# Mutations in a minibinder directed at a protein arginine phosphatase

The target is the low molecular weight protein arginine phosphatase from Bacillales.

Target sequence: MKNILFVCTGNTCRSPLAEYLLKEKAGDQLSVKSAGVTAWPGVPISQGTADVLDQRGISHQHFSQSVSAELVSWADVILTMTSSHKEMLSIKHPNASGKVHTLKGYAATGGDIADPIGGPKEEYEQVGIELEQCIDELLEKWKM

Starting binder sequence: LEEQDVLLMRQIRIDSMEVIENTKSIIMEGKGVEQKSTLVRINADNVKMYSGKLIKGLEEKAAQ

Predicted starting complex, target first:
């Protein structure tokens, strides 16, 4: 298992945050990408997410992309922010359903990662903390 | 126009387009109705949520 794909709705807030948090901790051990189930292509990372990464000293360069058959084929594991994302991917890419999991279901006790879009910086910071906790659990699970 | 308003508007547009395309597909093809209805529900829930966030933000600015 080497190729990890994080998925949210628009690929500007949650999934790029997860991508860069995992890249920082895993280095060359993993290849990490992110995408959105309904993403407008080529949109930079949201300022709220950029602020969370900047405060942690994590460099980032991200433009939004949609989930594609190529990304699905590339991924060894697909980790979605919500159960609705998992449900949509299973319908749109039925052959991949065995490797699609919610992040919190795979790493923790279940539940969804809320969308901070349109909210204050504190909401983005809380999502960052929640994602970091999940990523720490992933690294333990993967013995990294 | 603020960045977050633009992101919300983009997301409303894309999720709404998905609703339109999937409802047309249900009408025209009549196959995969359960799966496509599930997609429509999720996309519509997204449109409702993003529209609510956009409206709340605009109302707050108008009150200032």
């Amino acid at each position: 298992m080497k190729n990890i794909l994080f998925v949210c709705t628009g690929n500007t807030c949650r999934s790029p945050l997860a991508e860069y948090l995992l890249k920082e901790k895993a280095g060359d051990q993993l290849s990490v990408k992110s995408a959105g189930v309904t993403a407008w292509p080529g949109v930079p990372i949201s300022q709220g997410t950029a602020d969370v990464l900047d405060q942690r000293g994590i460099s980032h360069q991200h433009f939004s992309q949609s989930v594609s058959a190529e990304l699905v084929s590339w991924a060894d594991v697909i980790l979605t922010m919500t159960s609705s994302h998992k449900e949509m991917l299973s319908i749109k890419h039925p052959n991949a359903s065995g490797k699609v999991h919610t992040l919190k279901g795979y790493a923790a006790t279940g539940g969804d990662i809320a969308d901070p879009i349109g909210g204050p910086k504190e909401e983005y910071e809380q999502v960052g903390i929640e994602l970091e906790q999940c990523i720490d659990e992933l690294l333990e699970k993967w013995k990294m | 126009l603020e960045e977050q308003d633009v992101l919300l508007m983009r997301q409303i547009r894309i999720d709404s387009m998905e609703v339109i395309e999937n409802t047309k597909s249900i009408i025209m093809e009549g196959k995969g109705v359960e799966q496509k209805s599930t997609l429509v529900r999720i996309n519509a829930d997204n449109v409702k949520m993003y529209s609510g966030k956009l409206i709340k933000g605009l109302e707050e600015k108008a009150a200032q």

All structures and binding outcomes described here are computational estimates, and none has been measured.

## 1. D15I and L39F

Carrying D15I and L39F, the complex is predicted to be far less stable than with the starting design, which remains the baseline. Originally, binder Asp15 hydrogen-bonds to target Thr38, and binder Leu39 rests against target Met88, Ile91 and Lys92. The variant cannot be placed reliably. Losing the polar group or crowding the target helix with a ring could each be responsible.

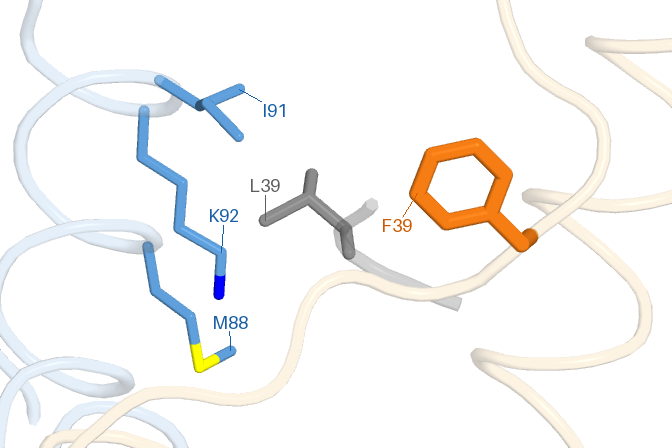
L39F, overlaid on the earlier pose, with the old side chain in gray, the new in orange and target Met88, Ile91 and Lys92 in blue. Here and below, any dashes link polar atoms that lie close in one sampled model; a bond that most other predictions lack is treated as absent in the text.

## 2. I14H and G57R

With I14H and G57R, the binder is predicted to bind more tightly, and both mutations enter the baseline. Binder His14 keeps the isoleucine's contacts with target Thr38, Ala39 and Trp40. On the binder's second helix, where glycine made no lasting contact, Arg57 reaches target Gly118 and hydrogen-bonds to its backbone. This added link plausibly helps, although the two effects are not separated.

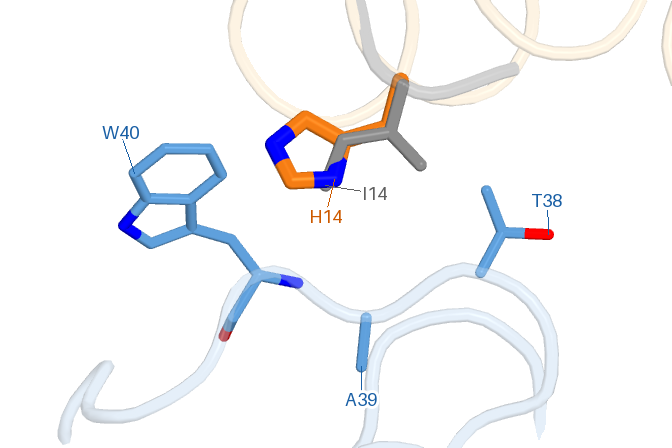
I14H beside target Thr38, Ala39 and Trp40.

## 3. E3I and N43D

E3I with N43D probably makes no difference to predicted binding, so the baseline stands. Binder Ile3 gives up the glutamate's contacts with target Ser46 and Gln47, including a backbone hydrogen bond, while binder Asp43 only grazes target Met88. The Glu3 contacts therefore seem dispensable, unless the two mutations offset each other.

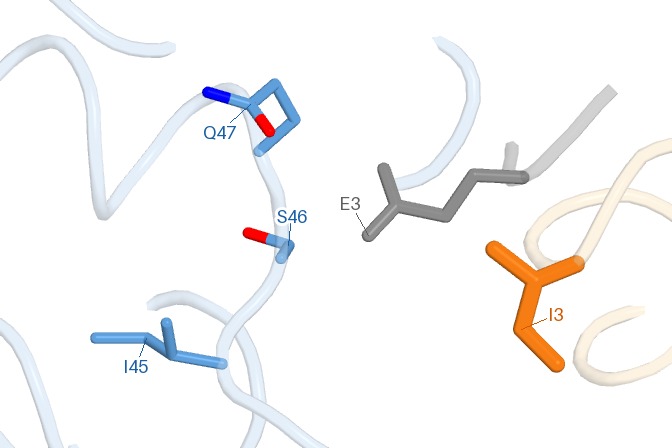
E3I with target Ile45, Ser46 and Gln47.

## 4. H14Y

The H14Y variant is predicted to bind far worse and is not retained. Binder His14 lies against the target loop at Thr38, Ala39 and Trp40, whereas tyrosine leaves the binder without a well-defined position. The longer phenolic side chain may exceed the room available beside this loop.

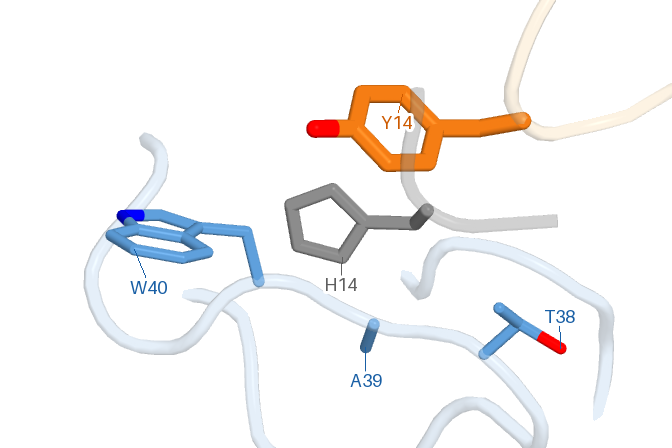
H14Y, overlaid on the earlier pose, with target Thr38, Ala39 and Trp40.

## 5. H14L

The outcome of H14L is a predicted gain in binding, and Leu14 joins Arg57 in the baseline. Leucine touches the same target residues as histidine: Thr38, Ala39 and Trp40. Elsewhere, binder Leu7 and Asp15 lose their packing against target Ser46 and Thr38, respectively. The gain thus seems to reflect fit, with an aliphatic side chain suiting the loop's methyl groups and indole ring better than a polar ring does.

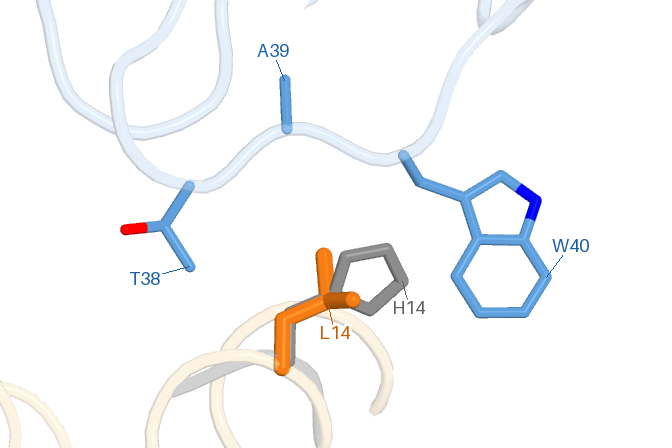
H14L beside target Thr38, Ala39 and Trp40.

## 6. L7V and R10I

Carrying L7V and R10I, the modelled complex appears far less stable than the baseline, which is kept. Beforehand, binder Leu7 contacts target Ile117 and binder Arg10 brushes target Val43; afterwards, no reliable arrangement emerges. Both replacements are shorter and β-branched, so they may reduce reach or weaken the binder's first helix.

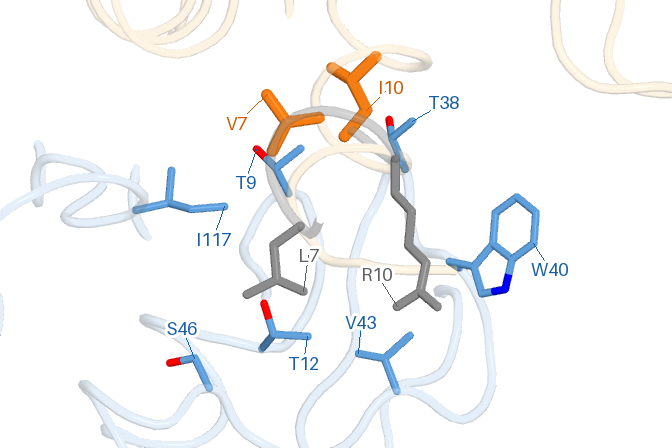
L7V and R10I, overlaid on the earlier pose, with target Thr9, Thr12, Thr38, Trp40, Val43, Ser46 and Ile117.

## 7. K61R

With K61R, the binder is expected to bind about as tightly, and the baseline keeps Lys61. Neither side chain makes a persistent contact with the target, and the positive charge is conserved. Binder Arg10 gains a contact with target Trp40, without evident benefit.

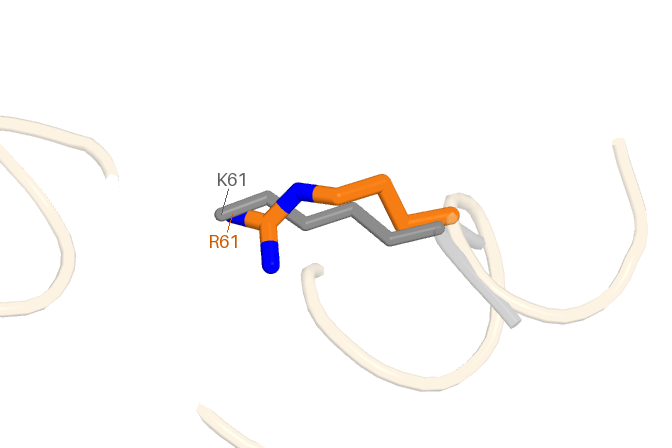
K61R, with no target residue near enough to be drawn.

## 8. Q11K and K53L

Together, Q11K and K53L are predicted to impair binding severely, and neither is kept. Binder Gln11 contacts target Thr9 and hydrogen-bonds to the backbone of target Thr38; lysine instead forms a salt bridge with target Asp115 and touches target Ile117. Binder Leu53 cannot reproduce the hydrogen bonds from Lys53 to the backbone of those two residues. Binder Tyr50 also loses its hold on target Thr9 and Asp115. The new salt bridge apparently cannot replace this polar network.

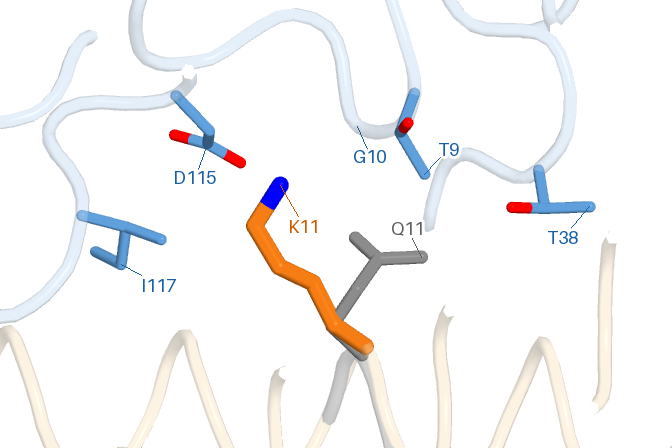
Q11K among target Thr9, Gly10, Thr38, Asp115 and Ile117.

## 9. L8D and N43F

The variant with L8D and N43F is computed to bind far worse, leaving the baseline unchanged. Binder Leu8 normally sits against target Ile117, and binder Asn43 lies at the edge of target Thr38 and Met88. With no dependable model of the variant complex, a charge beside Ile117 and excess bulk at binder position 43 both remain possible causes.

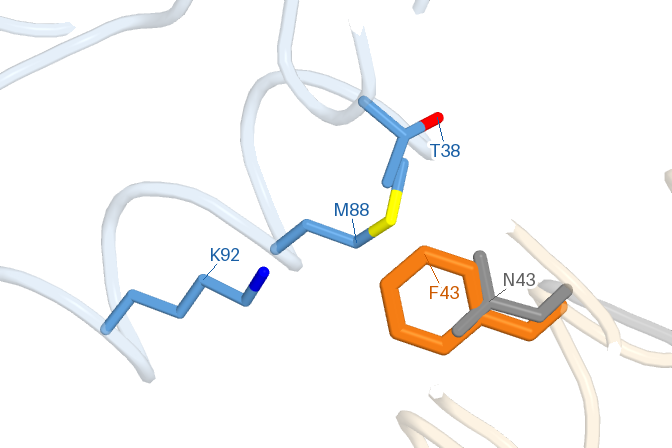
N43F with target Thr38, Met88 and Lys92.

## 10. Y50E and K53L

The outcome of Y50E with K53L is a large predicted loss of binding, and the pair is discarded. Binder Tyr50 lies against target Thr9 and Ile117 and hydrogen-bonds to target Asp115, while binder Lys53 bonds to the nearby backbone. The variant has no clear binding position. Glutamate may repel Asp115, and leucine offers no side-chain hydrogen-bond donor.

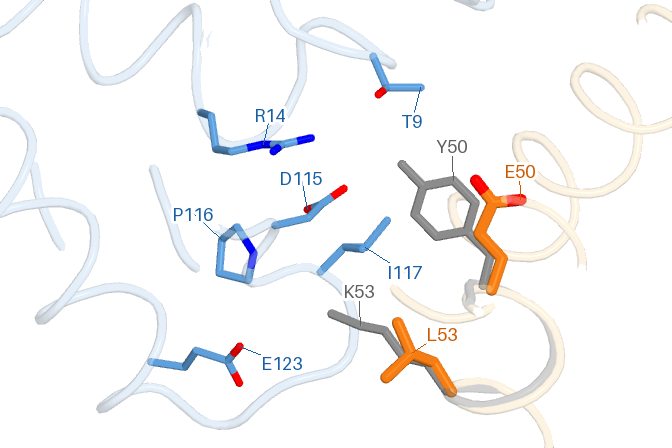
Y50E and K53L, overlaid on the earlier pose, with target Thr9, Arg14, Asp115, Pro116, Ile117 and Glu123.

## 11. R41Q

Carrying R41Q, the modelled complex appears about as stable as the baseline, which retains Arg41. The arginine's salt bridge to target Glu87 disappears, and glutamine makes no lasting contact in its place. The bridge seems to contribute little, as is common when water competes for charged groups.

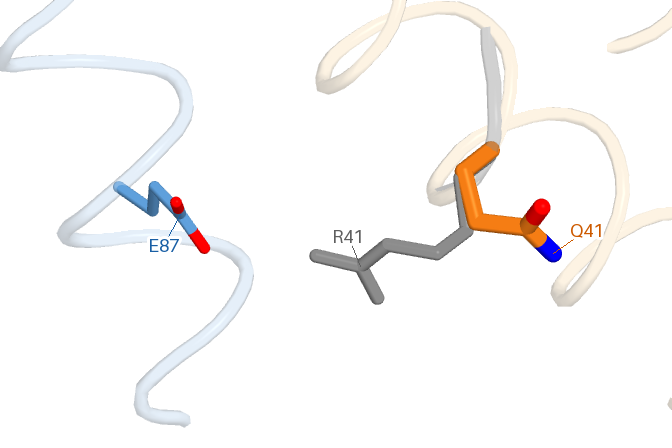
R41Q with target Glu87.

## 12. E3A and L7H

With E3A and L7H, the binder is predicted to bind less tightly, so the baseline holds. Binder Ala3 loses the contacts with target Ser46 and Gln47, while binder His7 still touches target Ile117. Because round 3 tolerates the loss of Glu3, a polar ring against Ile117 is the likelier cause, though it is not tested alone.

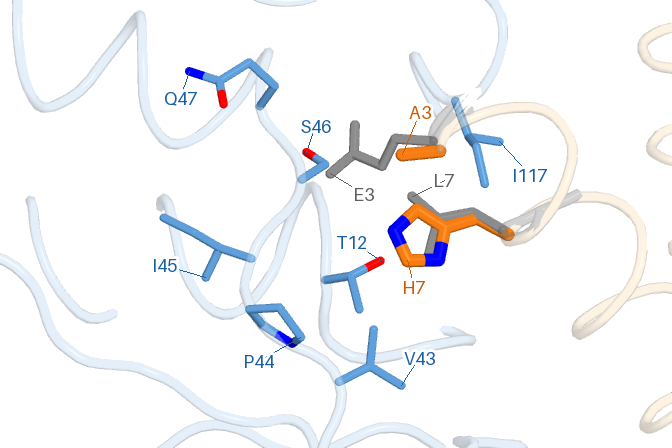
L7H and E3A with target Thr12, Val43, Pro44, Ile45, Ser46, Gln47 and Ile117.

## 13. D15E

D15E probably leaves predicted binding unchanged and is not adopted. Binder Asp15 only skims target Thr9 and Thr38, whereas the longer glutamate settles against that same Thr38. Extending the acidic side chain thus gives closer contact but no apparent advantage.

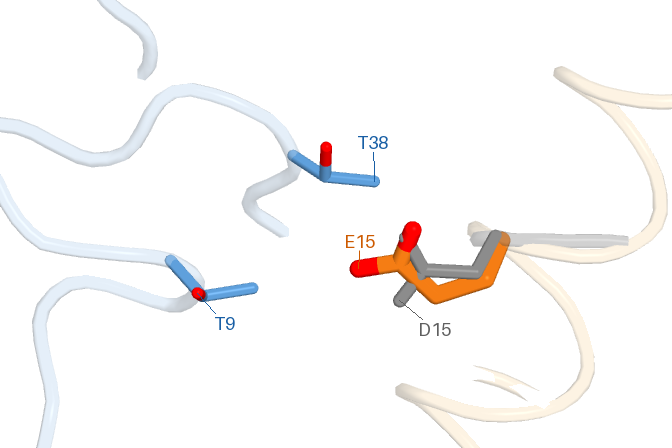
D15E beside target Thr9 and Thr38.

## 14. Q4M and L14I

The variant with Q4M and L14I is predicted to bind worse and is set aside. Binder Gln4 hydrogen-bonds to target Tyr124 and to the backbone of target Gly118 and Gly119. Methionine keeps only the packing against Gly118, and binder Arg57 also loses its hydrogen bond there. Binder Ile14 retains the leucine's partners. The lost bonds offer an explanation, but the altered shape at position 14 may contribute.

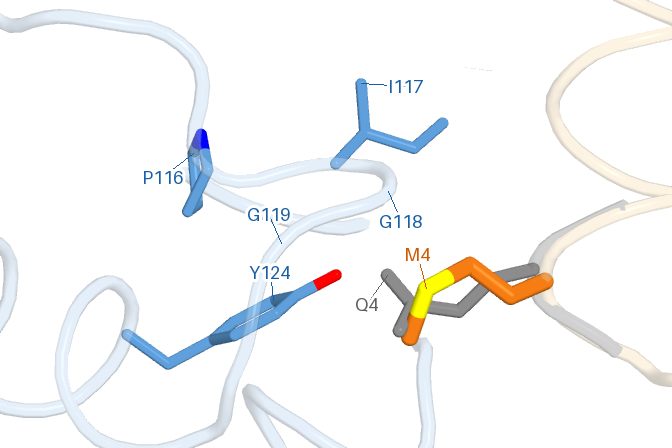
Q4M with target Pro116, Ile117, Gly118, Gly119 and Tyr124.

## 15. R10V

The outcome of R10V is a large loss of predicted binding, and the baseline keeps Arg10. The arginine makes only glancing contact with target Val43, so its contacts do not explain why the variant cannot be placed reliably. A β-branched residue may disturb the first helix, which would also fit the isoleucine in round 6.

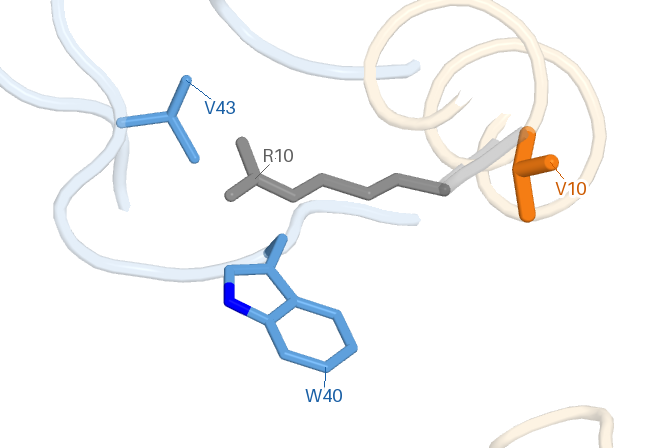
R10V, overlaid on the earlier pose, with target Trp40 and Val43.

## 16. L8F

Carrying L8F, the complex is computed to be far less stable than the baseline, so Leu8 stays. Phenylalanine still contacts target Ile117, but binder Glu3 loses target Ser46 and Gln47, while binder Arg10 and Arg13 gain contact with target Trp40. This redistribution suggests that the larger ring shifts the first helix into a less favorable position.

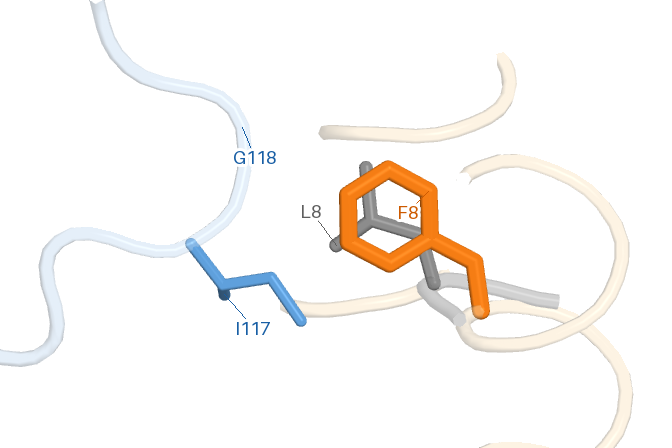
L8F beside target Ile117 and Gly118.

## 17. L8V and N43I

With L8V and N43I, the binder is expected to bind less tightly, and neither mutation is carried forward. Binder Val8 still meets target Ile117, and binder Ile43 now rests on target Met88. However, binder Glu3, Leu14 and Ile42 lose packing against target Gln47, Thr38 and Ser84, respectively. Either mutation could have altered how the helices sit.

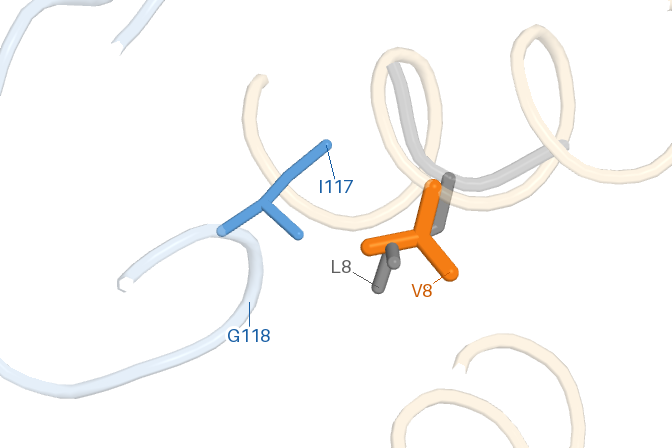
L8V beside target Ile117 and Gly118.

## 18. E3N and R57T

E3N with R57T is predicted to impair binding greatly, and the baseline is unchanged. Binder Asn3 preserves the hydrogen bond to the backbone of target Gln47, though not the packing around it. Binder Thr57 scarcely reaches target Gly118 and loses the arginine's hydrogen bond. Read alongside rounds 2 and 3, this points to Arg57 as important, without isolating it.

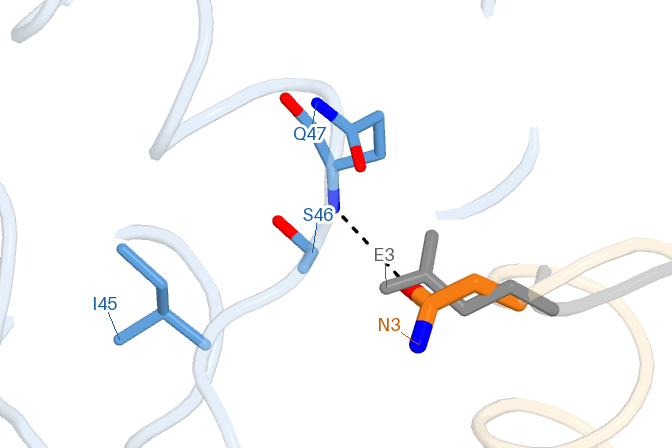
E3N with target Ile45, Ser46 and Gln47.

## The resulting design and the target's preferences

The best design in the series is the baseline from round 5. It differs from the start by I14L and G57R and is predicted to bind far better, with a confidently modelled interface.

Final binder sequence: LEEQDVLLMRQIRLDSMEVIENTKSIIMEGKGVEQKSTLVRINADNVKMYSGKLIKRLEEKAAQ

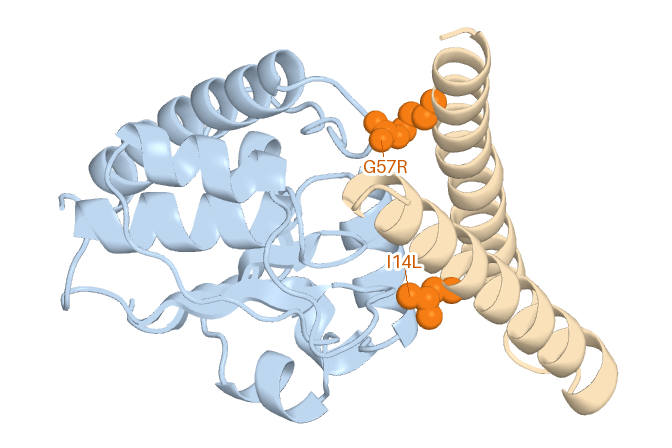
The whole final complex, with the target in pale blue, the binder in pale orange and the side chains changed by I14L and G57R as orange spheres.

The predictions favor medium-sized aliphatic side chains on the binder's first helix. Against target Thr38, Ala39 and Trp40, binder Leu14 outperforms histidine, and tyrosine fares far worse. Against target Ile117, binder Leu8 is much preferred to phenylalanine. Every other variant altering Leu7 or Leu8 also ranks lower, although each carries a second mutation.

They also favor hydrogen bonds to the target loop from Asp115 to Gly119, supplied by binder Gln4, Tyr50, Lys53 and Arg57, with binder Gln11 bonding to the backbone of target Thr38. These positions appear to need long side chains with hydrogen-bond donors, though the evidence comes from paired mutations. Binder Gln35, Thr38, Leu39 and Ile42 cover the target helix around Met88 and Ile91, but their individual requirements are untested.

Binder positions 3, 15, 41, 43 and 61 each accept at least one substitution with little predicted effect. The predictions argue against large aromatic rings at positions 8 and 14, against removing the donors that face the target's loops, and against β-branched replacements for binder Arg10, however marginal its contact appears.